User: Which surface of this target, an FeS cluster biogenesis domain-containing protein, does the 78-residue minibinder cover?

Target: MQIHFDEGATEKIQPHLGDDKKLLLTFEDGVGPYSQHAMIHMQVQFSLNVVKASDPATDYDTEIDSNLGPILIKGYSQEDLNAHMNVHFNKTLNTLVLSGDGGDIDTNMGFIDFTEANGVRNNPAR

Starting binder: SELEARHRREAEILDAFLVKLVARFARRNLYDRALYVLQRHYEEARAEGNEAKMAVVRRFLARVARMREEWRRREGLQ

Folding the sequences together gives this model.
Amino acid sequence: MQIHFDEGATEKIQPHLGDDKKLLLTFEDGVGPYSQHAMIHMQVQFSLNVVKASDPATDYDTEIDSNLGPILIKGYSQEDLNAHMNVHFNKTLNTLVLSGDGGDIDTNMGFIDFTEANGVRNNPAR
Amino acid sequence: SELEARHRREAEILDAFLVKLVARFARRNLYDRALYVLQRHYEEARAEGNEAKMAVVRRFLARVARMREEWRRREGLQ
């Protein structure tokens, strides 16, 4: 299972990466510290998250390959994913699009860097 | 108390969310997966000491268990 980030998506994501960080693909089921804002609207299935390498990832038990390095996922979310996936940046809509072998998986995938001051780890409204 | 009021508001938000989440799993007959996710929600609510959320999740656990049993009976009538 692997994800390819196109040039536009890479430009959005790469500045957030680093040796002290890890990349997560979060199924928005409300479980864990990184599933935020999706609880209010179940329109978005996934979000891409950057966290510190030392941050907890209890439910992220499966690793997948990408051109931006390893990505951790909730293993049970694989039923909504494909063996070969792409992340495309739609410049017209200013959105990330996750797609796979069968077409679009999430046409408005979130991106949150939880290592930044505005990245919210604990949203009380969840 | 103020803490109890906050916990109740959070539980109401979780209730609304779980209505939609369970419906999506049920449409695909993914009852075991729904129960697993609900158990994780329960464990997190318990770790927070949020009794209102725990009560919400217990109701959904019971509901999904009944849905799974009914689904199994329908499949077993073939």

Reply: Two binder helices cover the target's loop around Asp29 to Gly32 and its surroundings. The first reaches target Phe27, Met39 and Met42, while the second lies against target Val31 and Tyr76, beside the acidic Asp59, Glu79 and Asp80. All structures and binding effects here are computed by a model, not measured. Each step makes one swap in the binder's best version so far, the current lead.

User: How does Glu44Asp affect recognition of the target?

Reply: Predicted recognition suffers badly. Binder Glu44, on the second helix, rests against target Val31 and hydrogen-bonds to the backbone of Gly32. Aspartate keeps the charge but is one carbon shorter, and only grazes target Gly30 and Gly32. Binder His41 also loses its contact with target Val31. Reach appears to matter here.

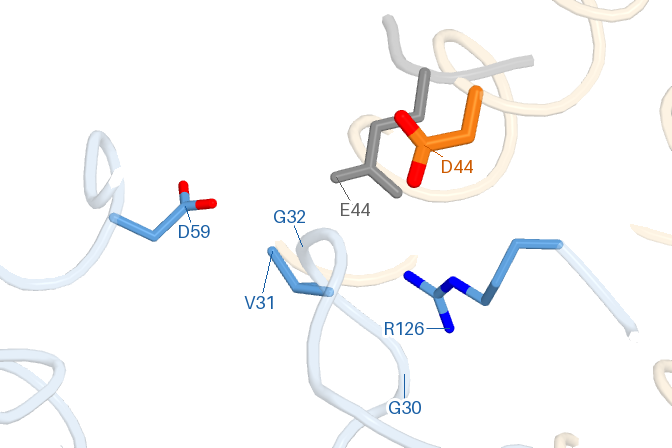
Glu44Asp is shown with the old side chain gray, the new one orange and target residues, including Gly30, Val31 and Gly32, blue. Each close-up shows one of several predicted models, with close polar atoms joined by dashes; the text follows the consensus of the predictions, so the two can differ.

User: Suppose Arg33Asp goes in. What happens to binding?

Reply: Predicted binding decreases sharply. Arg33, on the binder's second helix, lies against target Tyr76, hydrogen-bonds to its backbone and forms salt bridges with Glu79 and Asp80. The variant cannot be placed reliably, but an acid facing those two acids would plausibly be repelled.

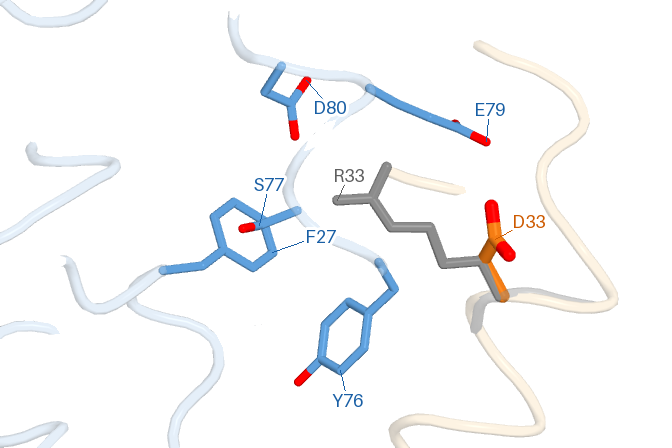
Arg33Asp is overlaid on the earlier pose, near target Tyr76, Glu79 and Asp80.

User: Is Arg40Lys an improvement or a regression over the current lead?

Reply: A predicted regression. At this second-helix position, lysine keeps both the packing against target Val31 and the salt bridge to Asp59, and binder Arg24 even gains contact with target Gln43. The contacts don't explain the loss.

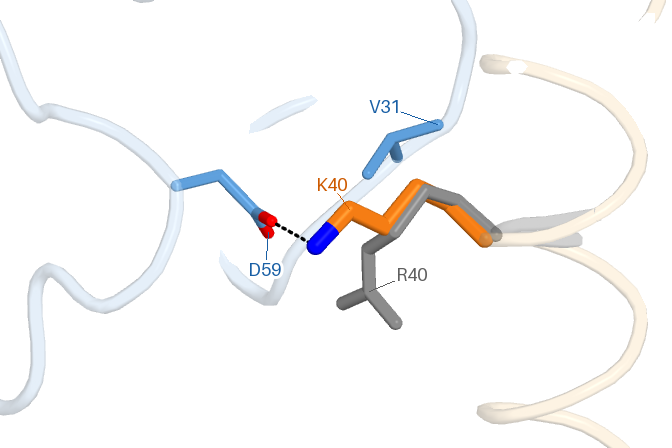
Arg40Lys appears beside target Val31 and Asp59.

User: What happens to binding if we go with Phe17Tyr?

Reply: It is predicted to get much weaker. Phe17, on the binder's first helix, nestles among target Asp29, Gly30, Ala38, Met39 and Met42. Tyrosine adds only a hydroxyl, which may be hard to accommodate there, though the variant's pose is too uncertain to tell.

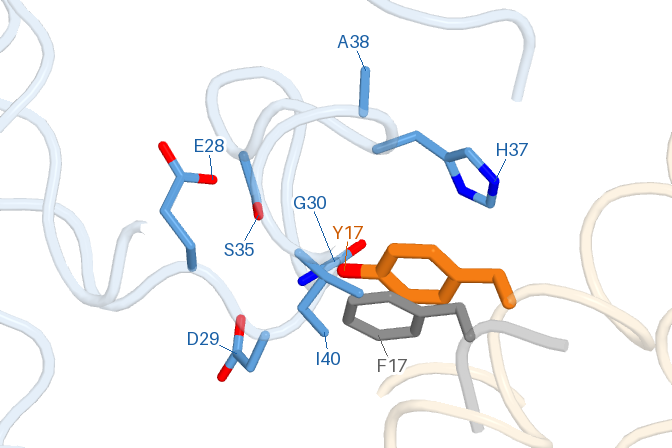
Phe17Tyr is shown with target Asp29, Gly30, His37 and Ala38.

User: Does Leu14Gln leave binding unchanged?

Reply: No, computed binding goes down steeply. Binder Leu14, on the first helix, has no consistent target contact, and the variant has no dependable pose, so contacts offer no explanation. A polar side chain might disturb the binder's own packing.

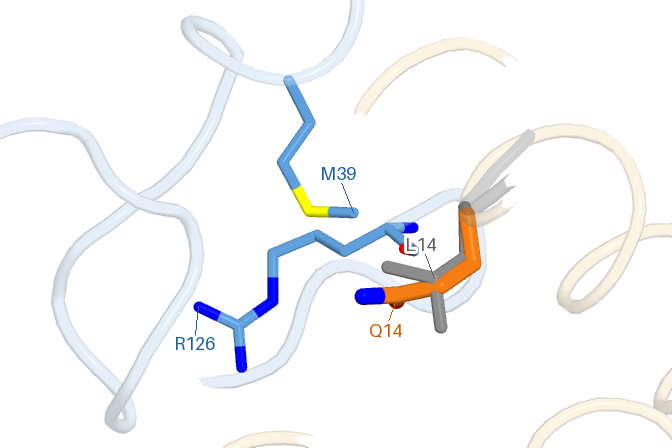
Leu14Gln is laid onto the earlier pose, with target Met39 and Arg126.

User: Is Phe25Leu worth synthesizing for tighter binding?

Reply: Likely yes, as predicted binding improves greatly, and this becomes the current lead. Binder Phe25, on the first helix, presses against target Phe27, whereas leucine only brushes it. Less contact doesn't itself explain a gain, but the smaller hydrophobic side chain may let the helix settle better against the target.

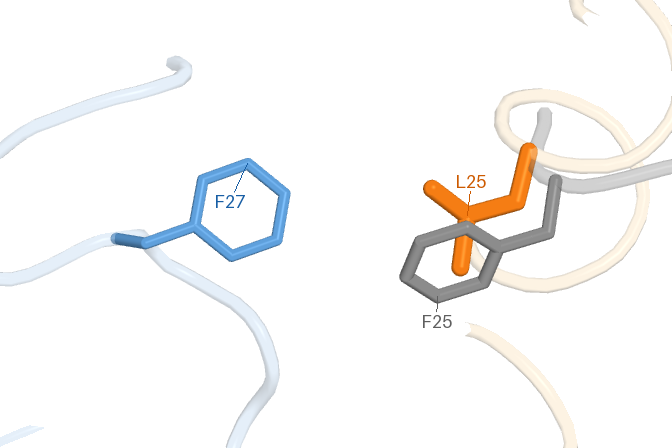
Phe25Leu is shown next to target Phe27.

User: What is the effect of Arg33Leu on recognition?

Reply: Modelled recognition improves, and the swap joins Phe25Leu in the current lead. The binder gives up arginine's hydrogen bond to target Tyr76 and its salt bridges to Glu79 and Asp80, while leucine fits against target Phe27, Tyr76 and Glu79. Nonpolar packing beside two aromatic rings seems to outweigh the lost polar bonds, a compensation aspartate could hardly offer.

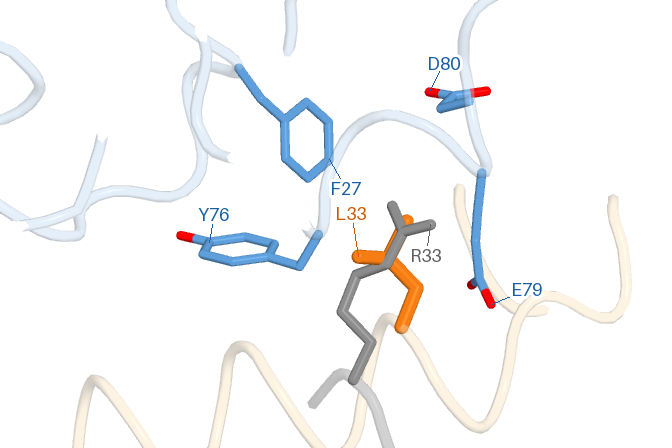
Arg33Leu appears among target Phe27, Tyr76, Glu79 and Asp80.

User: If Leu21Lys is introduced, what happens to binding?

Reply: Predicted binding decreases greatly. In the current lead, Leu21 on the first helix sits against target Asp29 and Val44. Lysine might look like a partner for that aspartate, but no trustworthy pose emerges. Burying a charge probably costs more than any pairing returns.

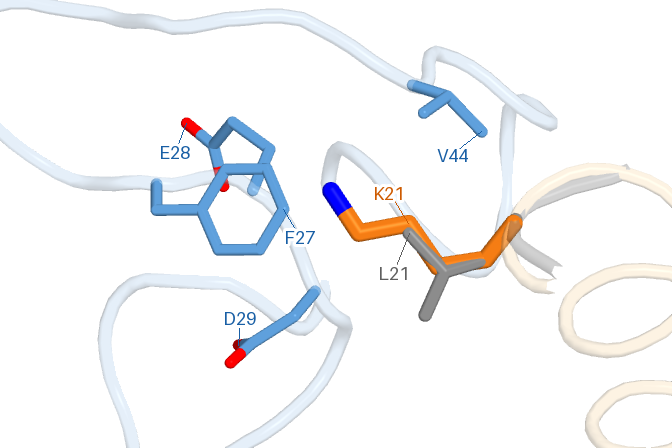
Leu21Lys is overlaid on the earlier pose, near target Phe27, Asp29 and Val44.

User: In terms of binding, is Phe17Glu an improvement or a regression?

Reply: A regression, by the predictions. The binder's ring now contacts target Asp29, Gly30, Met39 and Val44. Glutamate instead touches target His37 and Ala38, hydrogen-bonding to the histidine. That bond apparently cannot replace the ring's broad packing.

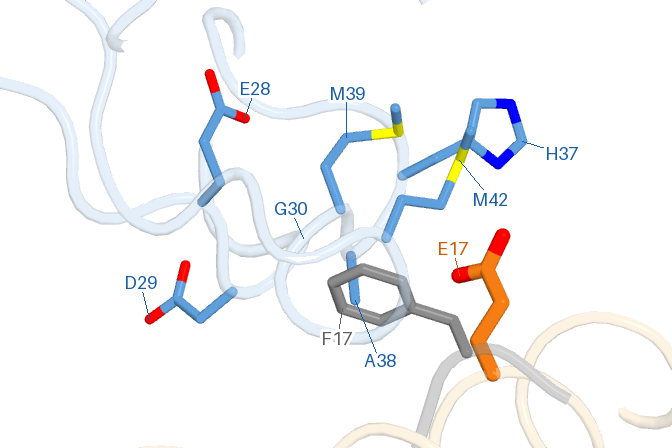
Phe17Glu is shown with target Asp29, His37, Ala38 and Met39.

User: What happens to binding with Lys20Glu?

Reply: Nothing really; it is predicted to be roughly unchanged, and the current lead keeps lysine. Binder Lys20, on the first helix, leans on target Met42, which glutamate only skims. Tolerating a charge reversal suggests that this position contributes little.

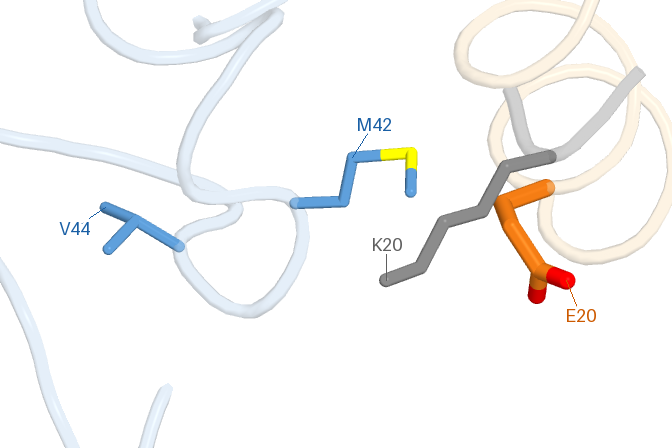
Lys20Glu appears beside target Met42 and Val44.

User: Does binding stay the same with Glu44Leu?

Reply: No, modelled binding falls a long way. Leucine could in principle pack against target Val31 as glutamate does, but its side chain cannot hydrogen-bond to the Gly32 backbone. That loss may contribute, although the variant has no reliable placement to inspect.

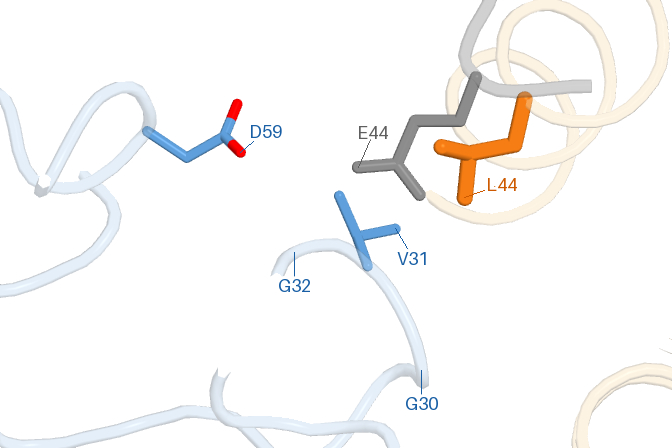
Glu44Leu is laid onto the earlier pose, by target Val31, Gly32 and Asp59.

User: Would Glu44Arg be worth making for tighter binding?

Reply: No, it is expected to bind far worse. Binder Glu44 sits near the like-charged target Asp59, so a positive residue looks attractive on paper. Yet the model finds no convincing arrangement with arginine. Glutamate's fit against target Val31 and Gly32 seems to matter more than relieving that repulsion.

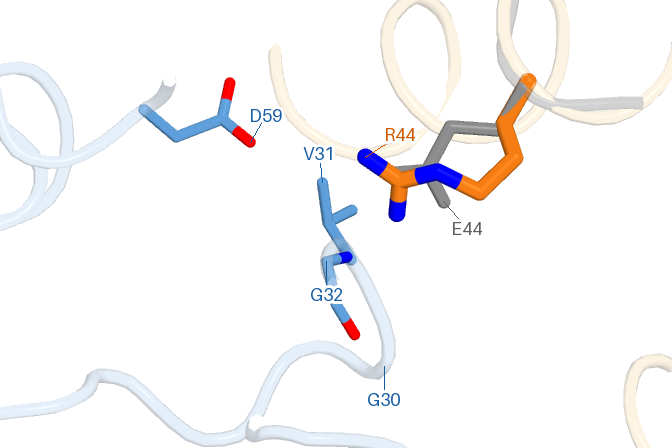
Glu44Arg is superimposed on the earlier pose, with target Val31, Gly32 and Asp59.

User: How does Phe17Ala change recognition of the target?

Reply: Predicted recognition suffers. Alanine touches target Met39 and Met42 but loses the ring's contacts with Asp29, Gly30 and Val44. A methyl group is presumably too small to span this part of the surface.

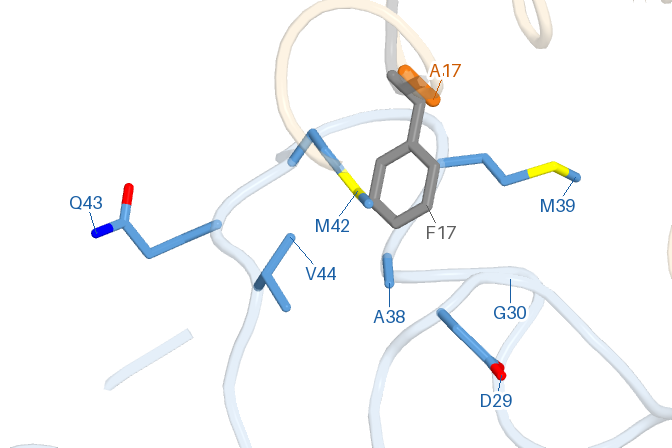
Phe17Ala is shown among target Asp29, Gly30, Met39, Met42 and Val44.

User: Is Arg24Trp a gain or a loss against the current lead?

Reply: A loss in computed binding. Arg24, on the binder's first helix, lies along target Val44, hydrogen-bonds to its backbone and forms a salt bridge with Asp80. Tryptophan trades these for packing against target Phe27 and Gln45. Here, unlike at binder position 33, arginine's polar bonds appear to be worth more than the new packing.

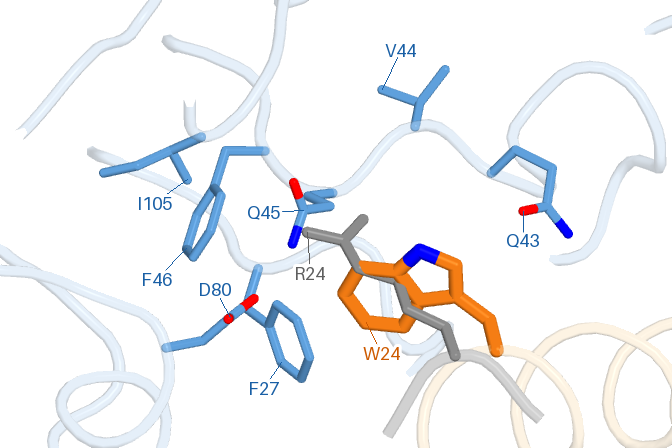
Arg24Trp appears with target Phe27, Val44, Gln45 and Asp80.

User: What happens if we go with Phe17Gln?

Reply: Binding gets much weaker in the prediction. Glutamine loses the ring's contacts with target Asp29, Gly30, Met39 and Val44, and rests against the target's His41 instead. This step again suggests a need for phenylalanine's shape and nonpolar surface, though the contacts don't show why glutamine fares worse than alanine.

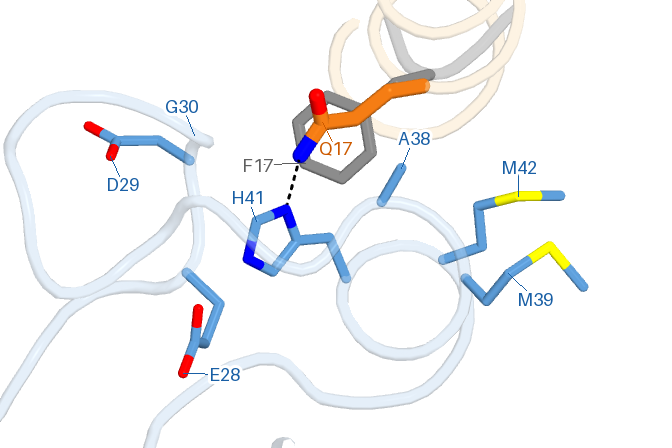
Phe17Gln is shown with target Asp29, Gly30, Met39 and His41.

User: Does Leu21Gly leave binding where it is?

Reply: No, predicted binding drops heavily. Without a side chain, the position loses its hold on target Asp29 and Val44, and glycine may also loosen the helix. Together with the lysine result, this points to a need for hydrophobic bulk.

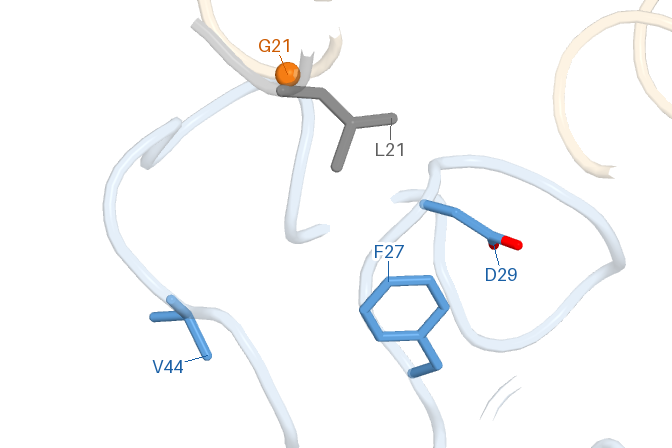
Leu21Gly appears near target Phe27, Asp29 and Val44.

User: Is Val37Asn worth synthesizing as a tighter binder?

Reply: No, it is predicted to bind much worse. Val37, on the binder's second helix, tucks against target Asp29 and Tyr76. The variant's position on the target is uncertain, but a polar amide probably suits this close packing less well than valine's methyl groups.

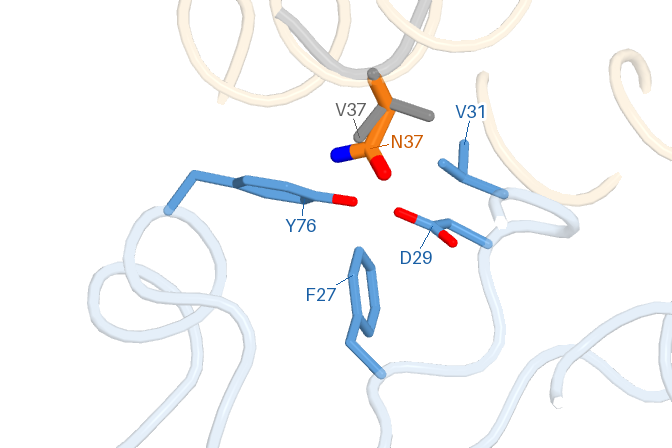
Val37Asn is overlaid on the earlier pose, near target Asp29, Val31 and Tyr76.

User: What does Leu25Val do to recognition?

Reply: Modelled recognition suffers. Leucine's light touch on target Phe27 disappears with valine, although binder Lys20 gains contact with target His41, and binder Leu21 with target Ile40. Leucine may be the best compromise of the three, with phenylalanine too bulky and valine too short or less comfortable in a helix.

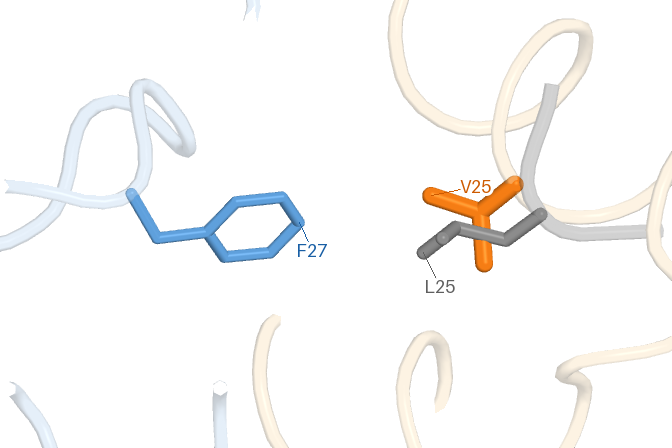
Leu25Val is shown beside target Phe27.

User: Suppose Glu44Ala is introduced. What happens to binding?

Reply: Predicted binding decreases. Alanine loses the packing against target Val31 and the hydrogen bond to Gly32, and a new contact between binder Ile13 and target His37 apparently doesn't compensate. The drop is milder than with aspartate, leucine or arginine, perhaps because alanine removes an interaction without adding an ill-fitting group.

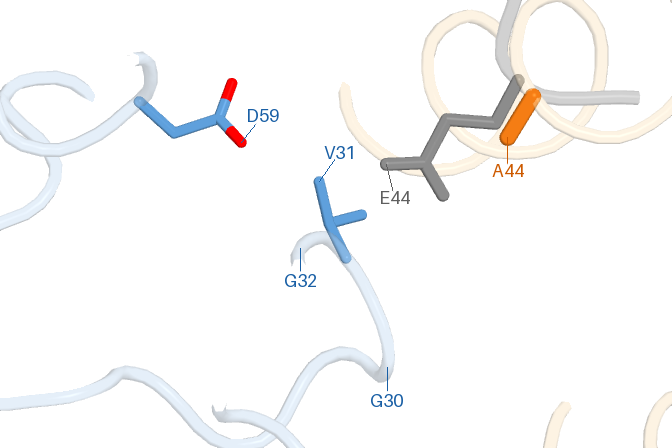
Glu44Ala appears with target Gly30, Val31, Gly32 and Asp59.

User: Which design comes out best overall?

Reply: The Phe25Leu/Arg33Leu variant, which is predicted to bind far better than the start and has a confidently modelled interface.

Its sequence is: SELEARHRREAEILDAFLVKLVARLARRNLYDLALYVLQRHYEEARAEGNEAKMAVVRRFLARVARMREEWRRREGLQ

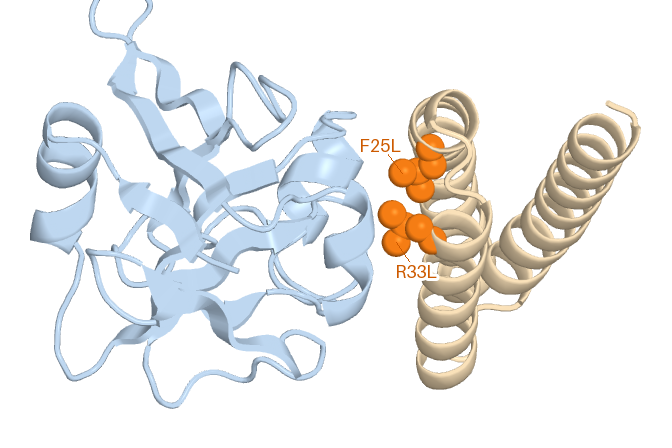
The whole complex shows the target in pale blue and the binder in pale orange, with the Phe25Leu/Arg33Leu side chains as orange spheres.

User: So what does this target want from a binder?

Reply: The predictions favor a hydrophobic centre with closely matched side chains. On the binder's first helix, that means Phe17 against target Asp29, Gly30, Met39 and Val44, and Leu21 against target Asp29 and Val44. Near target Phe27, leucine is preferred at binder positions 25 and 33, and binder Leu33, Tyr36 and Val37 together cover target Tyr76.

Around that centre, they favor long polar side chains. Binder Arg24 reaches the target's Val44 backbone and Asp80, binder Arg40 pairs with target Asp59, and binder Glu44 bonds to the target's Gly32 backbone. Binder Arg28 and His41 also make polar contacts, to target Asp80 and Asp29 respectively, though no swap tests them or Tyr36. Binder position 20 appears to accept either charge.

The predictions argue against polar replacements at binder positions 14, 17, 21 and 37, shrinking 17 or 21, an acid at 33 and tryptophan at 24. Charge alone is a poor guide: Arg40Lys and Glu44Asp both preserve it, and both weaken predicted binding.